Q: What stands out about this site on the target, a catechol 2,3-dioxygenase-like lactoylglutathione lyase family enzyme from Armatimonas? It is an arginine on a helix, flanked by greasy neighbours, so one small area offers both a positive charge and nonpolar surface.
The target's sequence: MAAAKTHVSLNVSDVIRSVAFYEAFFGVPAHKIRPGYANFDLETPALKLALNQSALPATGGALNHLGVVLDSVEAVQAARERLTAAGLVSLDEGDTVCCHARQEKVWAQDPDGNSWEIYTILDDMMDGAFEAPPQAGAEPAGCCTPQARGLSLTMAKTGCGCS
The 72-residue minibinder that serves as the first working design: GLSPQEQRFAVIDKLSALYRKNGLDVTEVPRTFRKIKAYYKKQGISNEEMYKRVLAMTDGELMDLVKEVYAQ

Predicted structure:
């Protein structure tokens, strides 16, 4: 069906706050804003996102996160620049600490805690010229190790080699 | 201190509260916020600095700013 468009509807605690977030996130104004309701009707990505005000937004339920897949690293970096200027980039994942693998993705979190991922799939870039991201042992230039739980993993040498 | 995202939310909440107090249509707040951003961008002022300035305003100062950005 050539006219098909993904439709997502979110419960949000404050529609006005969420509109301000999503206008910066998508880079376009909301399509419709009404008391307790708003939506975005996008062509790229092909998405209709609805925002419904609720006293009990459903964060932490079945929804893990949402995403926008873009065609290139350059498009992801343009989105990162827009989100950084608006102060919306999430830093919880440590993406900015490891500069090697994170050029192809950026995260933002909406006012109700829904995570959005903007990314590109390098190994799915249509012509097969791209490879899967580096795997275990190669992916983080040996440096940006997970330090969050253990003070130092036995394999984790400090001095992240991302420079 | 508040993160930039927390400051952004606080600016939106402050505009919404101002509109409610004055009987204005709260659904116009996102448009007003965009106009305020554009107004400060023309002056070379970053969004983060704009958040700090707006949050420091009195209600009267903020209403004056709203009037100014709609007069542009």
């Amino acid at each position: 069906m050539a006219a098909a468009k993904t439709h997502v509807s979110l419960n949000v605690s404050d529609v006005i706050r969420s509109v301000a977030f999503y206008e910066a996130f998508f880079g376009v104004p909301a399509h419709k804003i009404r008391p307790g309701y708003a939506n975005f009707d996008l062509e790229t990505p092909a998405l209709k996102l609805a925002l419904n005000q609720s006293a009990l937004p459903a964060t932490g339920g079945a929804l893990n996160h949402l995403g926008v897949v873009l065609d290139s690293v350059e498009a992801v970096q343009a989105a990162r620049e827009r989100l950084t200027a608006a102060g919306l980039v999430s830093l919880d994942e440590g993406d900015t600490v490891c500069c090697h693998a994170r050029q192809e993705k950026v995260w933002a979190q909406d006012p109700d805690g829904n995570s959005w991922e903007i990314y590109t799939i390098l190994d799915d870039m249509m012509d097969g010229a791209f490879e899967a991201p580096p795997q275990a042992g190669a992916e983080p230039a040996g440096c940006c190790t997970p330090q969050a739980r253990g003070l130092s993993l036995t394999m984790a040498k400090t001095g992240c080699g991302c420079s | 201190g508040l993160s930039p995202q927390e400051q952004r939310f606080a600016v939106i909440d402050k505009l919404s509260a101002l509109y409610r107090k004055n009987g204005l249509d709260v659904t116009e707040v996102p448009r007003t916020f965009r106009k305020i951003k554009a107004y400060y961008k023309k002056q070379g002022i970053s969004n983060e600095e704009m958040y700090k300035r707006v949050l420091a305003m009195t209600d009267g100062e903020l209403m004056d700013l709203v009037k100014e950005v709609y007069a542009q």
How does the binder meet that arginine?

A: The arginine is the target's Arg17. Binder Asp13 forms a salt bridge with it, although Asp13 also sits near the target's like-charged Asp14. Binder Phe9 and Ile12, on the same first helix, pack against Arg17 too. Further along, binder Gln5 reaches the target's Leu88 loop and the Gln109 strand. The second helix covers target Ile16, Val19 and Ile33 with Pro30, and the third sends Asn47 and Tyr51 to the backbone of Ala85 and Ala86. All of this, structures and outcomes alike, comes from a structure prediction model, and no experiment has tested it.

Q: Take Pro30Lys with Phe33Val, both on the binder's second helix. How does that design compare?

A: The pair is predicted to be strongly deleterious, so the working design stays. Pro30 packs on target Ile16, Val19 and Ile33, while Phe33 has no steady contact. With the mutations, the model no longer places the binder confidently. Lysine, longer and charged, is probably a poor replacement for a compact nonpolar residue here.

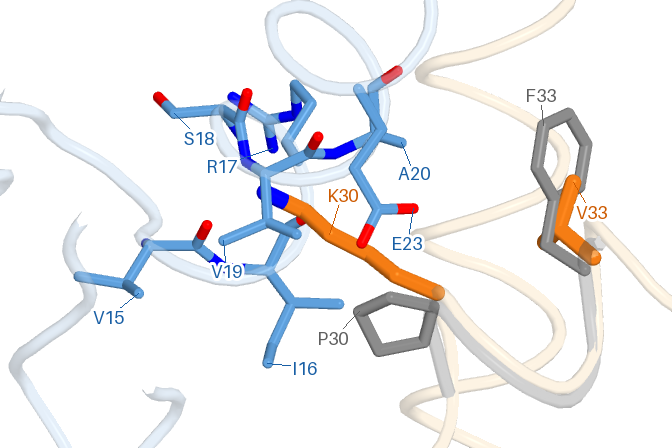
Pro30Lys and Phe33Val laid onto the earlier pose, with old side chains gray, new ones orange and target residues including Ile16, Val19 and Glu23 blue. Throughout, dashed lines are the polar contacts of just the one model drawn; the text goes by what most predictions agree on, which may be fewer bonds.

Q: What if Phe33Val is paired with Arg20Gln, at the far end of the first helix?

A: This design is expected to reduce affinity, though less drastically. Binder Arg20 only grazes target Asp14, and Phe33 touches nothing steadily. The prediction gives no reliable new pose, and such thin contacts don't explain the loss. The working design is unchanged.

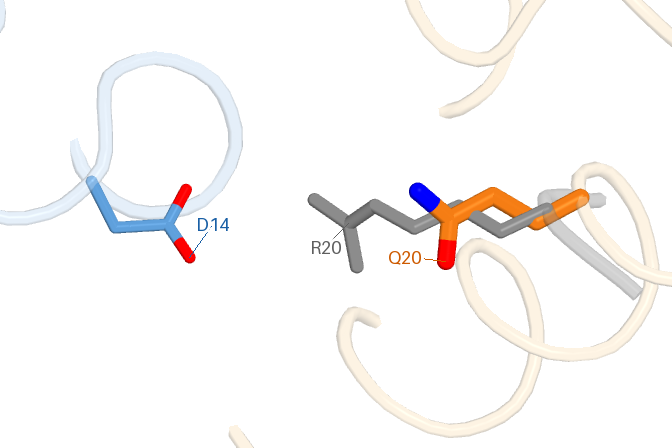
Arg20Gln beside target Asp14.

Q: And Asp13His together with Asn47Tyr?

A: A strongly deleterious result is predicted, and neither mutation is kept. Asp13 holds the salt bridge to target Arg17, and Asn47, on the third helix, hydrogen-bonds to the backbone of target Ala85. No trustworthy placement remains to show what replaces them. Histidine lacks aspartate's negative charge, which likely weakens the pairing with Arg17, but the two mutations can't be separated.

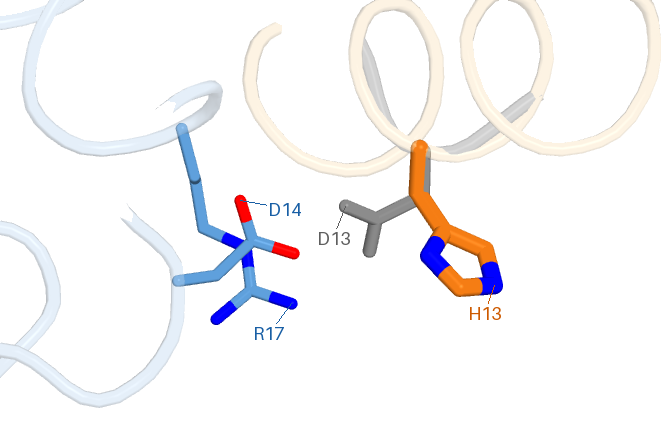
Asp13His laid onto the earlier pose, near target Asp14 and Arg17.

Q: Next come Gln5Leu and Asp13Glu, both on the first helix.

A: Affinity is expected to fall sharply, and the working design stands. Gln5 packs on target Leu88 while its side chain hydrogen-bonds to the backbone of Gln109. Leucine could still pack but can't make that hydrogen bond, a plausible part of the loss. Glutamate keeps the charge at position 13, and its share is unknown because the pose is unreliable.

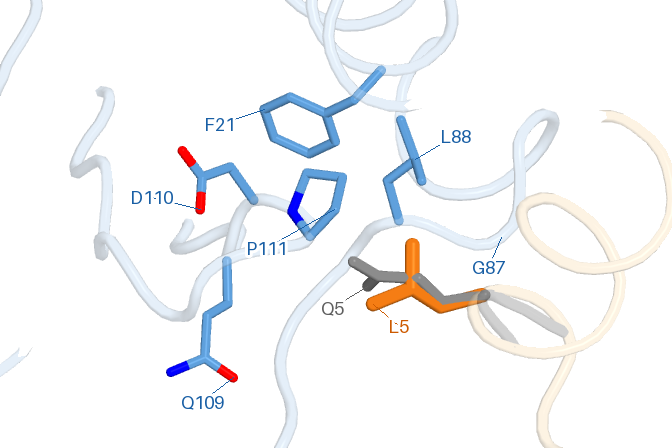
Gln5Leu laid onto the earlier pose, near target Leu88, Gln109 and Asp110.

Q: How about Ile12Met with Asp13His?

A: Together they are predicted to be highly deleterious, so neither is adopted. Ile12 packs on target Ile16, Arg17 and Ala20, right beside the Asp13 salt bridge. The model loses confidence in the whole arrangement. Removing the negative charge next to Arg17 probably hurts, while the effect of methionine alone stays open.

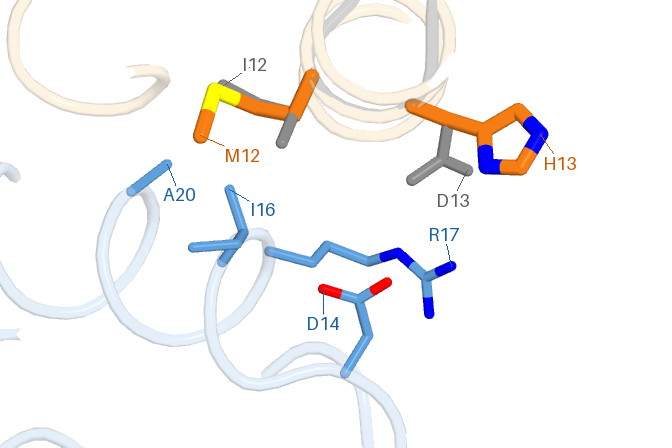
Ile12Met and Asp13His laid onto the earlier pose, near target Asp14, Ile16, Arg17 and Ala20.

Q: Would Asp13Glu fare differently alongside Arg20Lys? Both preserve charge.

A: This design is still predicted to be deleterious, and the working design remains. Asp13 bridges to target Arg17, and Arg20 has only a faint contact with target Asp14. Since both charges are preserved, charge alone doesn't account for the drop, and without a dependable pose the contacts can't either.

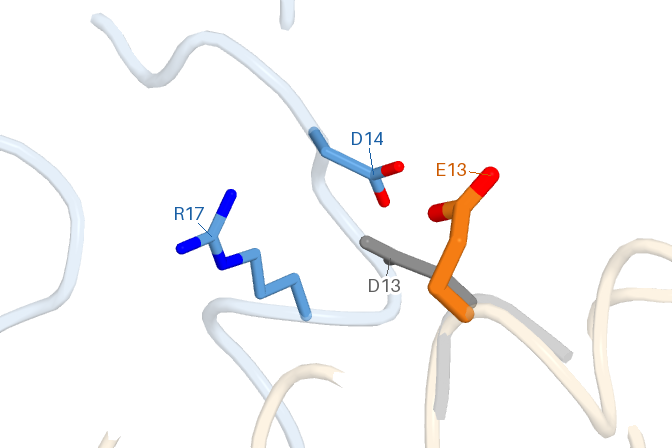
Asp13Glu near target Asp14 and Arg17.

Q: What do Pro4Ile and Phe33Tyr do?

A: They are predicted to be neutral as a pair, and are not carried forward. Pro4, near the start of the first helix, packs on target Gly87; isoleucine instead has a marginal contact with Ala86. Position 33 remains without a steady contact. Binder Arg8 gains a hydrogen bond to the backbone of Ala86, which may offset the weaker packing.

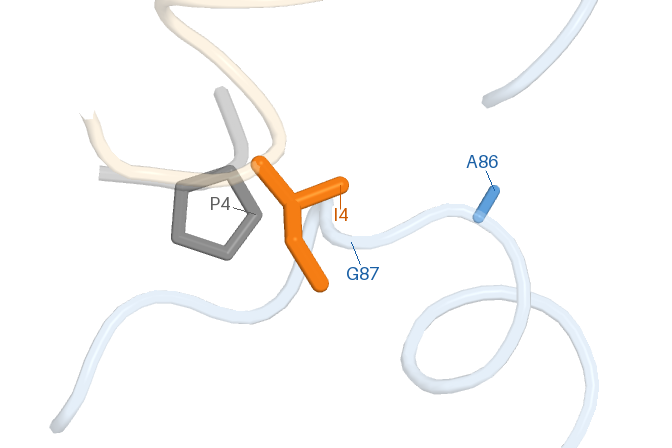
Pro4Ile near target Ala86 and Gly87.

Q: Now a single mutation, Pro30Met. Does a nonpolar side chain work there?

A: It is predicted to be deleterious, and here the effect belongs to one mutation. Pro30 sits against target Ile16, Val19 and Ile33. Methionine is also nonpolar, yet the binder loses its confident placement. Its longer, more flexible side chain may fit this spot less well than compact proline. The working design keeps Pro30.

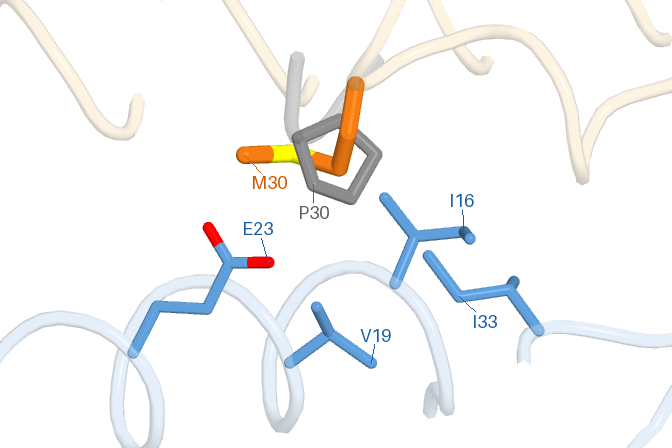
Pro30Met near target Ile16, Val19, Glu23 and Ile33.

Q: Pro4Leu with Val29Glu?

A: Expect a large loss of affinity; the working design does not change. Pro4 packs on target Gly87, and Val29, on the second helix, packs on target Ile16. The mutated design has no pose worth reading. Placing glutamate's charge against nonpolar Ile16 is a likely problem, though leucine's part can't be ruled out.

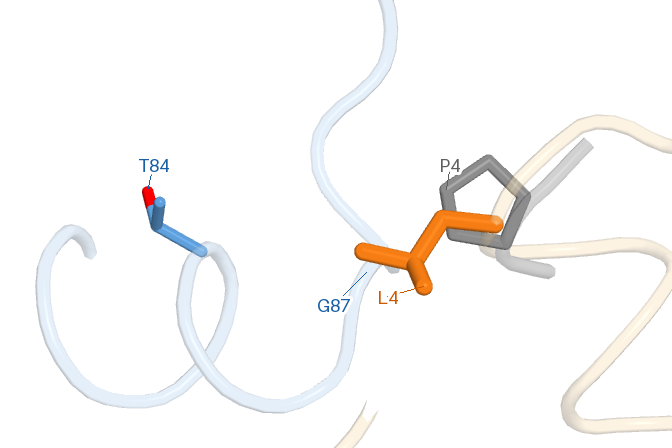
Pro4Leu near target Thr84 and Gly87.

Q: Gln5Arg is tried alone. What happens?

A: It is predicted to be strongly beneficial and becomes part of the working design. Arg5 still packs on target Leu88, and its side chain now hydrogen-bonds to the backbone of both Gln109 and Asp110, where Gln5 reached only Gln109. Nearby, binder Arg8 and Phe9 both gain packing on Leu88, and Phe9 also meets target Phe21. Arginine's longer side chain, with more hydrogen-bonding groups, probably suits this strand edge.

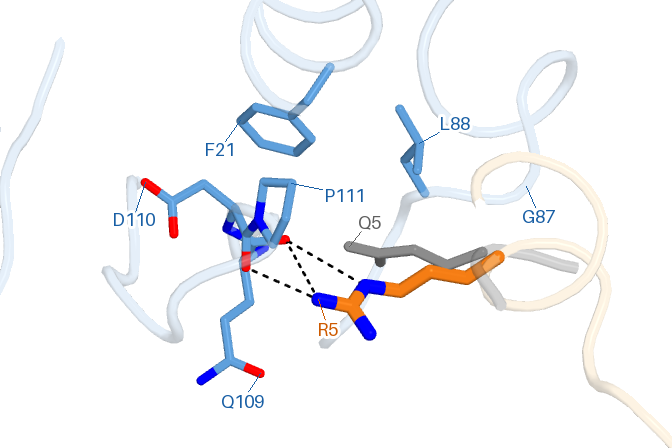
Gln5Arg near target Leu88, Gln109 and Asp110.

Q: From that design, what about Arg5Leu plus Phe9Arg?

A: The combination is predicted to be severely deleterious, so Arg5 and Phe9 stay. Arg5 supplies the two backbone hydrogen bonds, and Phe9 packs on target Arg17, Phe21, Leu88 and Pro111. Neither set of contacts can be traced in a confident pose afterwards. Leucine cannot hydrogen-bond through its side chain, which likely matters, but Phe9Arg may contribute as much.

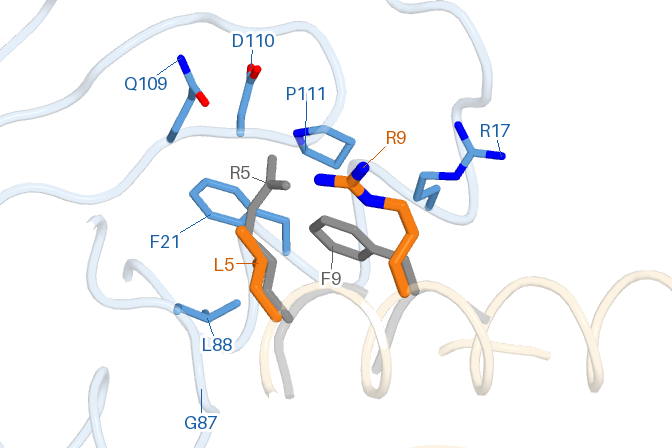
Arg5Leu and Phe9Arg near target Arg17, Phe21, Leu88 and Gln109.

Q: Phe9Trp keeps an aromatic ring. It comes with Ser16Leu.

A: This too is expected to reduce affinity greatly, and the working design holds. Phe9 lies among target Arg17, Phe21, Leu88 and Pro111, while Ser16 makes slight contact with target Ile16. The predicted complex is no longer well defined. Tryptophan's extra bulk may not fit, but Ser16Leu could equally be responsible.

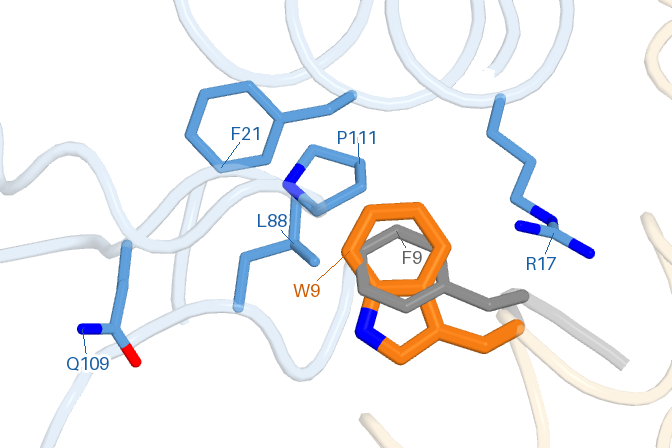
Phe9Trp near target Arg17, Phe21, Leu88 and Pro111.

Q: Arg5Tyr and Pro30His?

A: Both are set aside, because the design is predicted to be strongly deleterious. Arg5 hydrogen-bonds to the backbone of target Gln109 and Asp110; Pro30 packs on target Ile16, Val19 and Ile33. Confidence in the pose disappears. Tyrosine has fewer hydrogen-bonding groups than arginine and probably can't cover both partners, though Pro30His clouds the comparison.

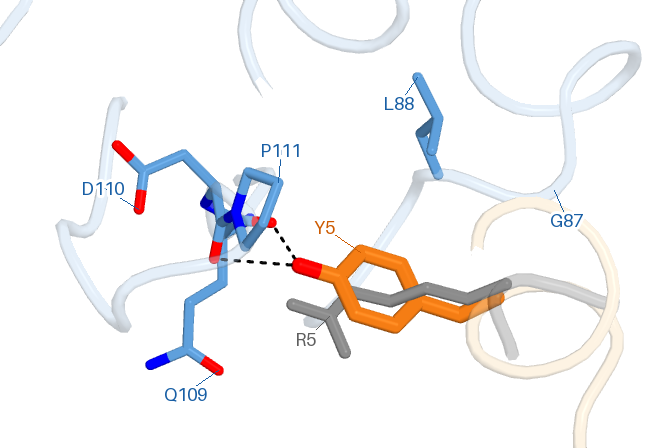
Arg5Tyr near target Leu88, Gln109 and Asp110.

Q: Then Arg8Glu with Asp13Val, one turn and a little more apart on the first helix.

A: A large deleterious effect is predicted, leaving the working design as it was. Arg8 hydrogen-bonds to the backbone of target Ala20 and packs on Ala86 and Leu88, and Asp13 bridges to Arg17. No firm pose survives. Valine has no charge to pair with Arg17, a likely cost, while Arg8Glu's own effect is unresolved.

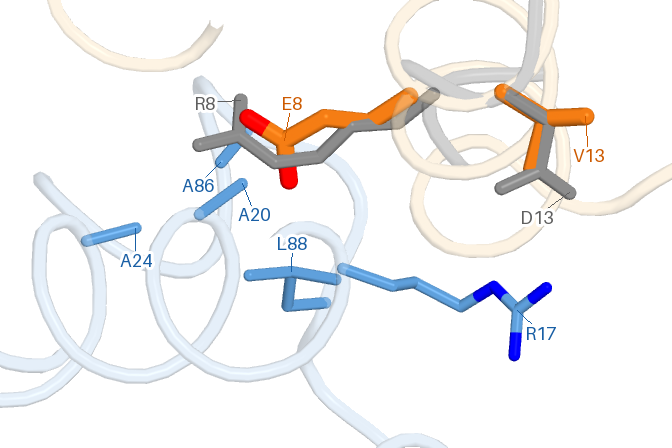
Arg8Glu and Asp13Val laid onto the earlier pose, near target Arg17, Ala20, Ala86 and Leu88.

Q: Pro4Met and Lys41Ala?

A: They are predicted to be beneficial together and are carried forward. Pro4 by now has only a light contact with target Gly87, whereas Met4 packs on both Ala86 and Gly87. Arg5 gives up its packing on Leu88. Position 41, on the second helix, has no steady target contact before or after. Methionine's longer nonpolar side chain probably helps, but Lys41Ala can't be excluded.

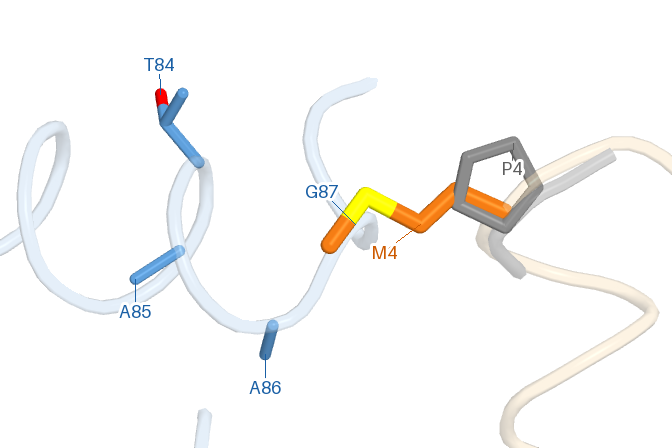
Pro4Met near target Ala85, Ala86 and Gly87.

Q: Last, Arg8Phe with Lys14Ala, both on the first helix.

A: The pair is expected to enhance affinity and joins the working design. Arg8's hydrogen bond to the Ala20 backbone is lost, but Phe8 packs on target Ala20, Phe21, Ala86 and Leu88. That broader nonpolar packing likely outweighs the lost bond. Position 14 has no steady contact either way, so any contribution from Lys14Ala isn't visible at the interface.

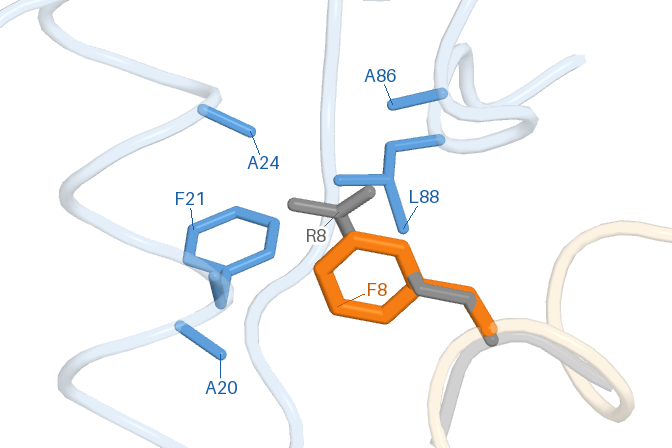
Arg8Phe near target Ala20, Phe21, Ala86 and Leu88.

Q: Which design ends up best overall?

A: The last one, carrying Gln5Arg, Pro4Met, Lys41Ala, Arg8Phe and Lys14Ala. It is predicted to be far better than the start, with a confident interface.
The best design: GLSMREQFFAVIDALSALYRKNGLDVTEVPRTFRKIKAYYAKQGISNEEMYKRVLAMTDGELMDLVKEVYAQ

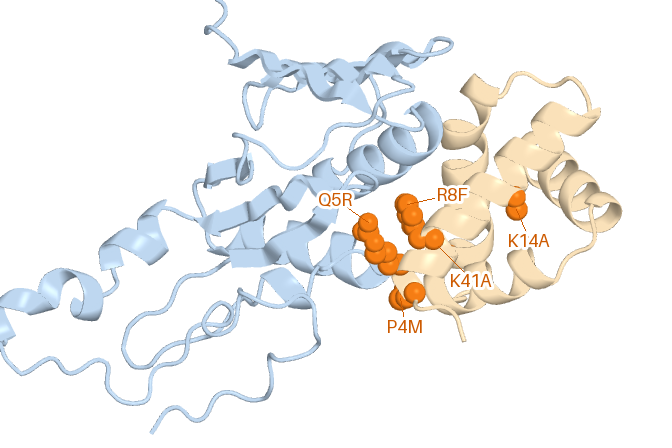
The whole final complex, with the target pale blue, the binder pale orange and the side chains that differ from the start shown as orange spheres.

Q: So what does this target want from a binder?

A: The predictions favor a first helix that combines nonpolar packing with two well-placed polar contacts. Position 5 has the clearest lesson: a long side chain that hydrogen-bonds to the backbone of target Gln109 and Asp110. Arginine wins there on its own, while leucine and tyrosine appear only in failing pairs. Positions 4 and 8 favor methionine and phenylalanine against target Ala86 and its neighbours, though each arrived with a second mutation.

Phe9 is best left alone, since arginine and tryptophan both came with large losses, again in pairs. Asp13 is best kept opposite target Arg17: histidine, valine and even glutamate appear only in designs that lose, never alone. At position 30, compact proline is favored; methionine fails by itself, and lysine and histidine fail in company. Avoid a charge at Val29 facing target Ile16, and treat Ile12 and Asn47 cautiously, as their changes were tested only in losing pairs. Thr27, Arg34 and Tyr51 also make contacts, including Arg34's salt bridge with target Glu23, but were never varied, so their importance remains an open question.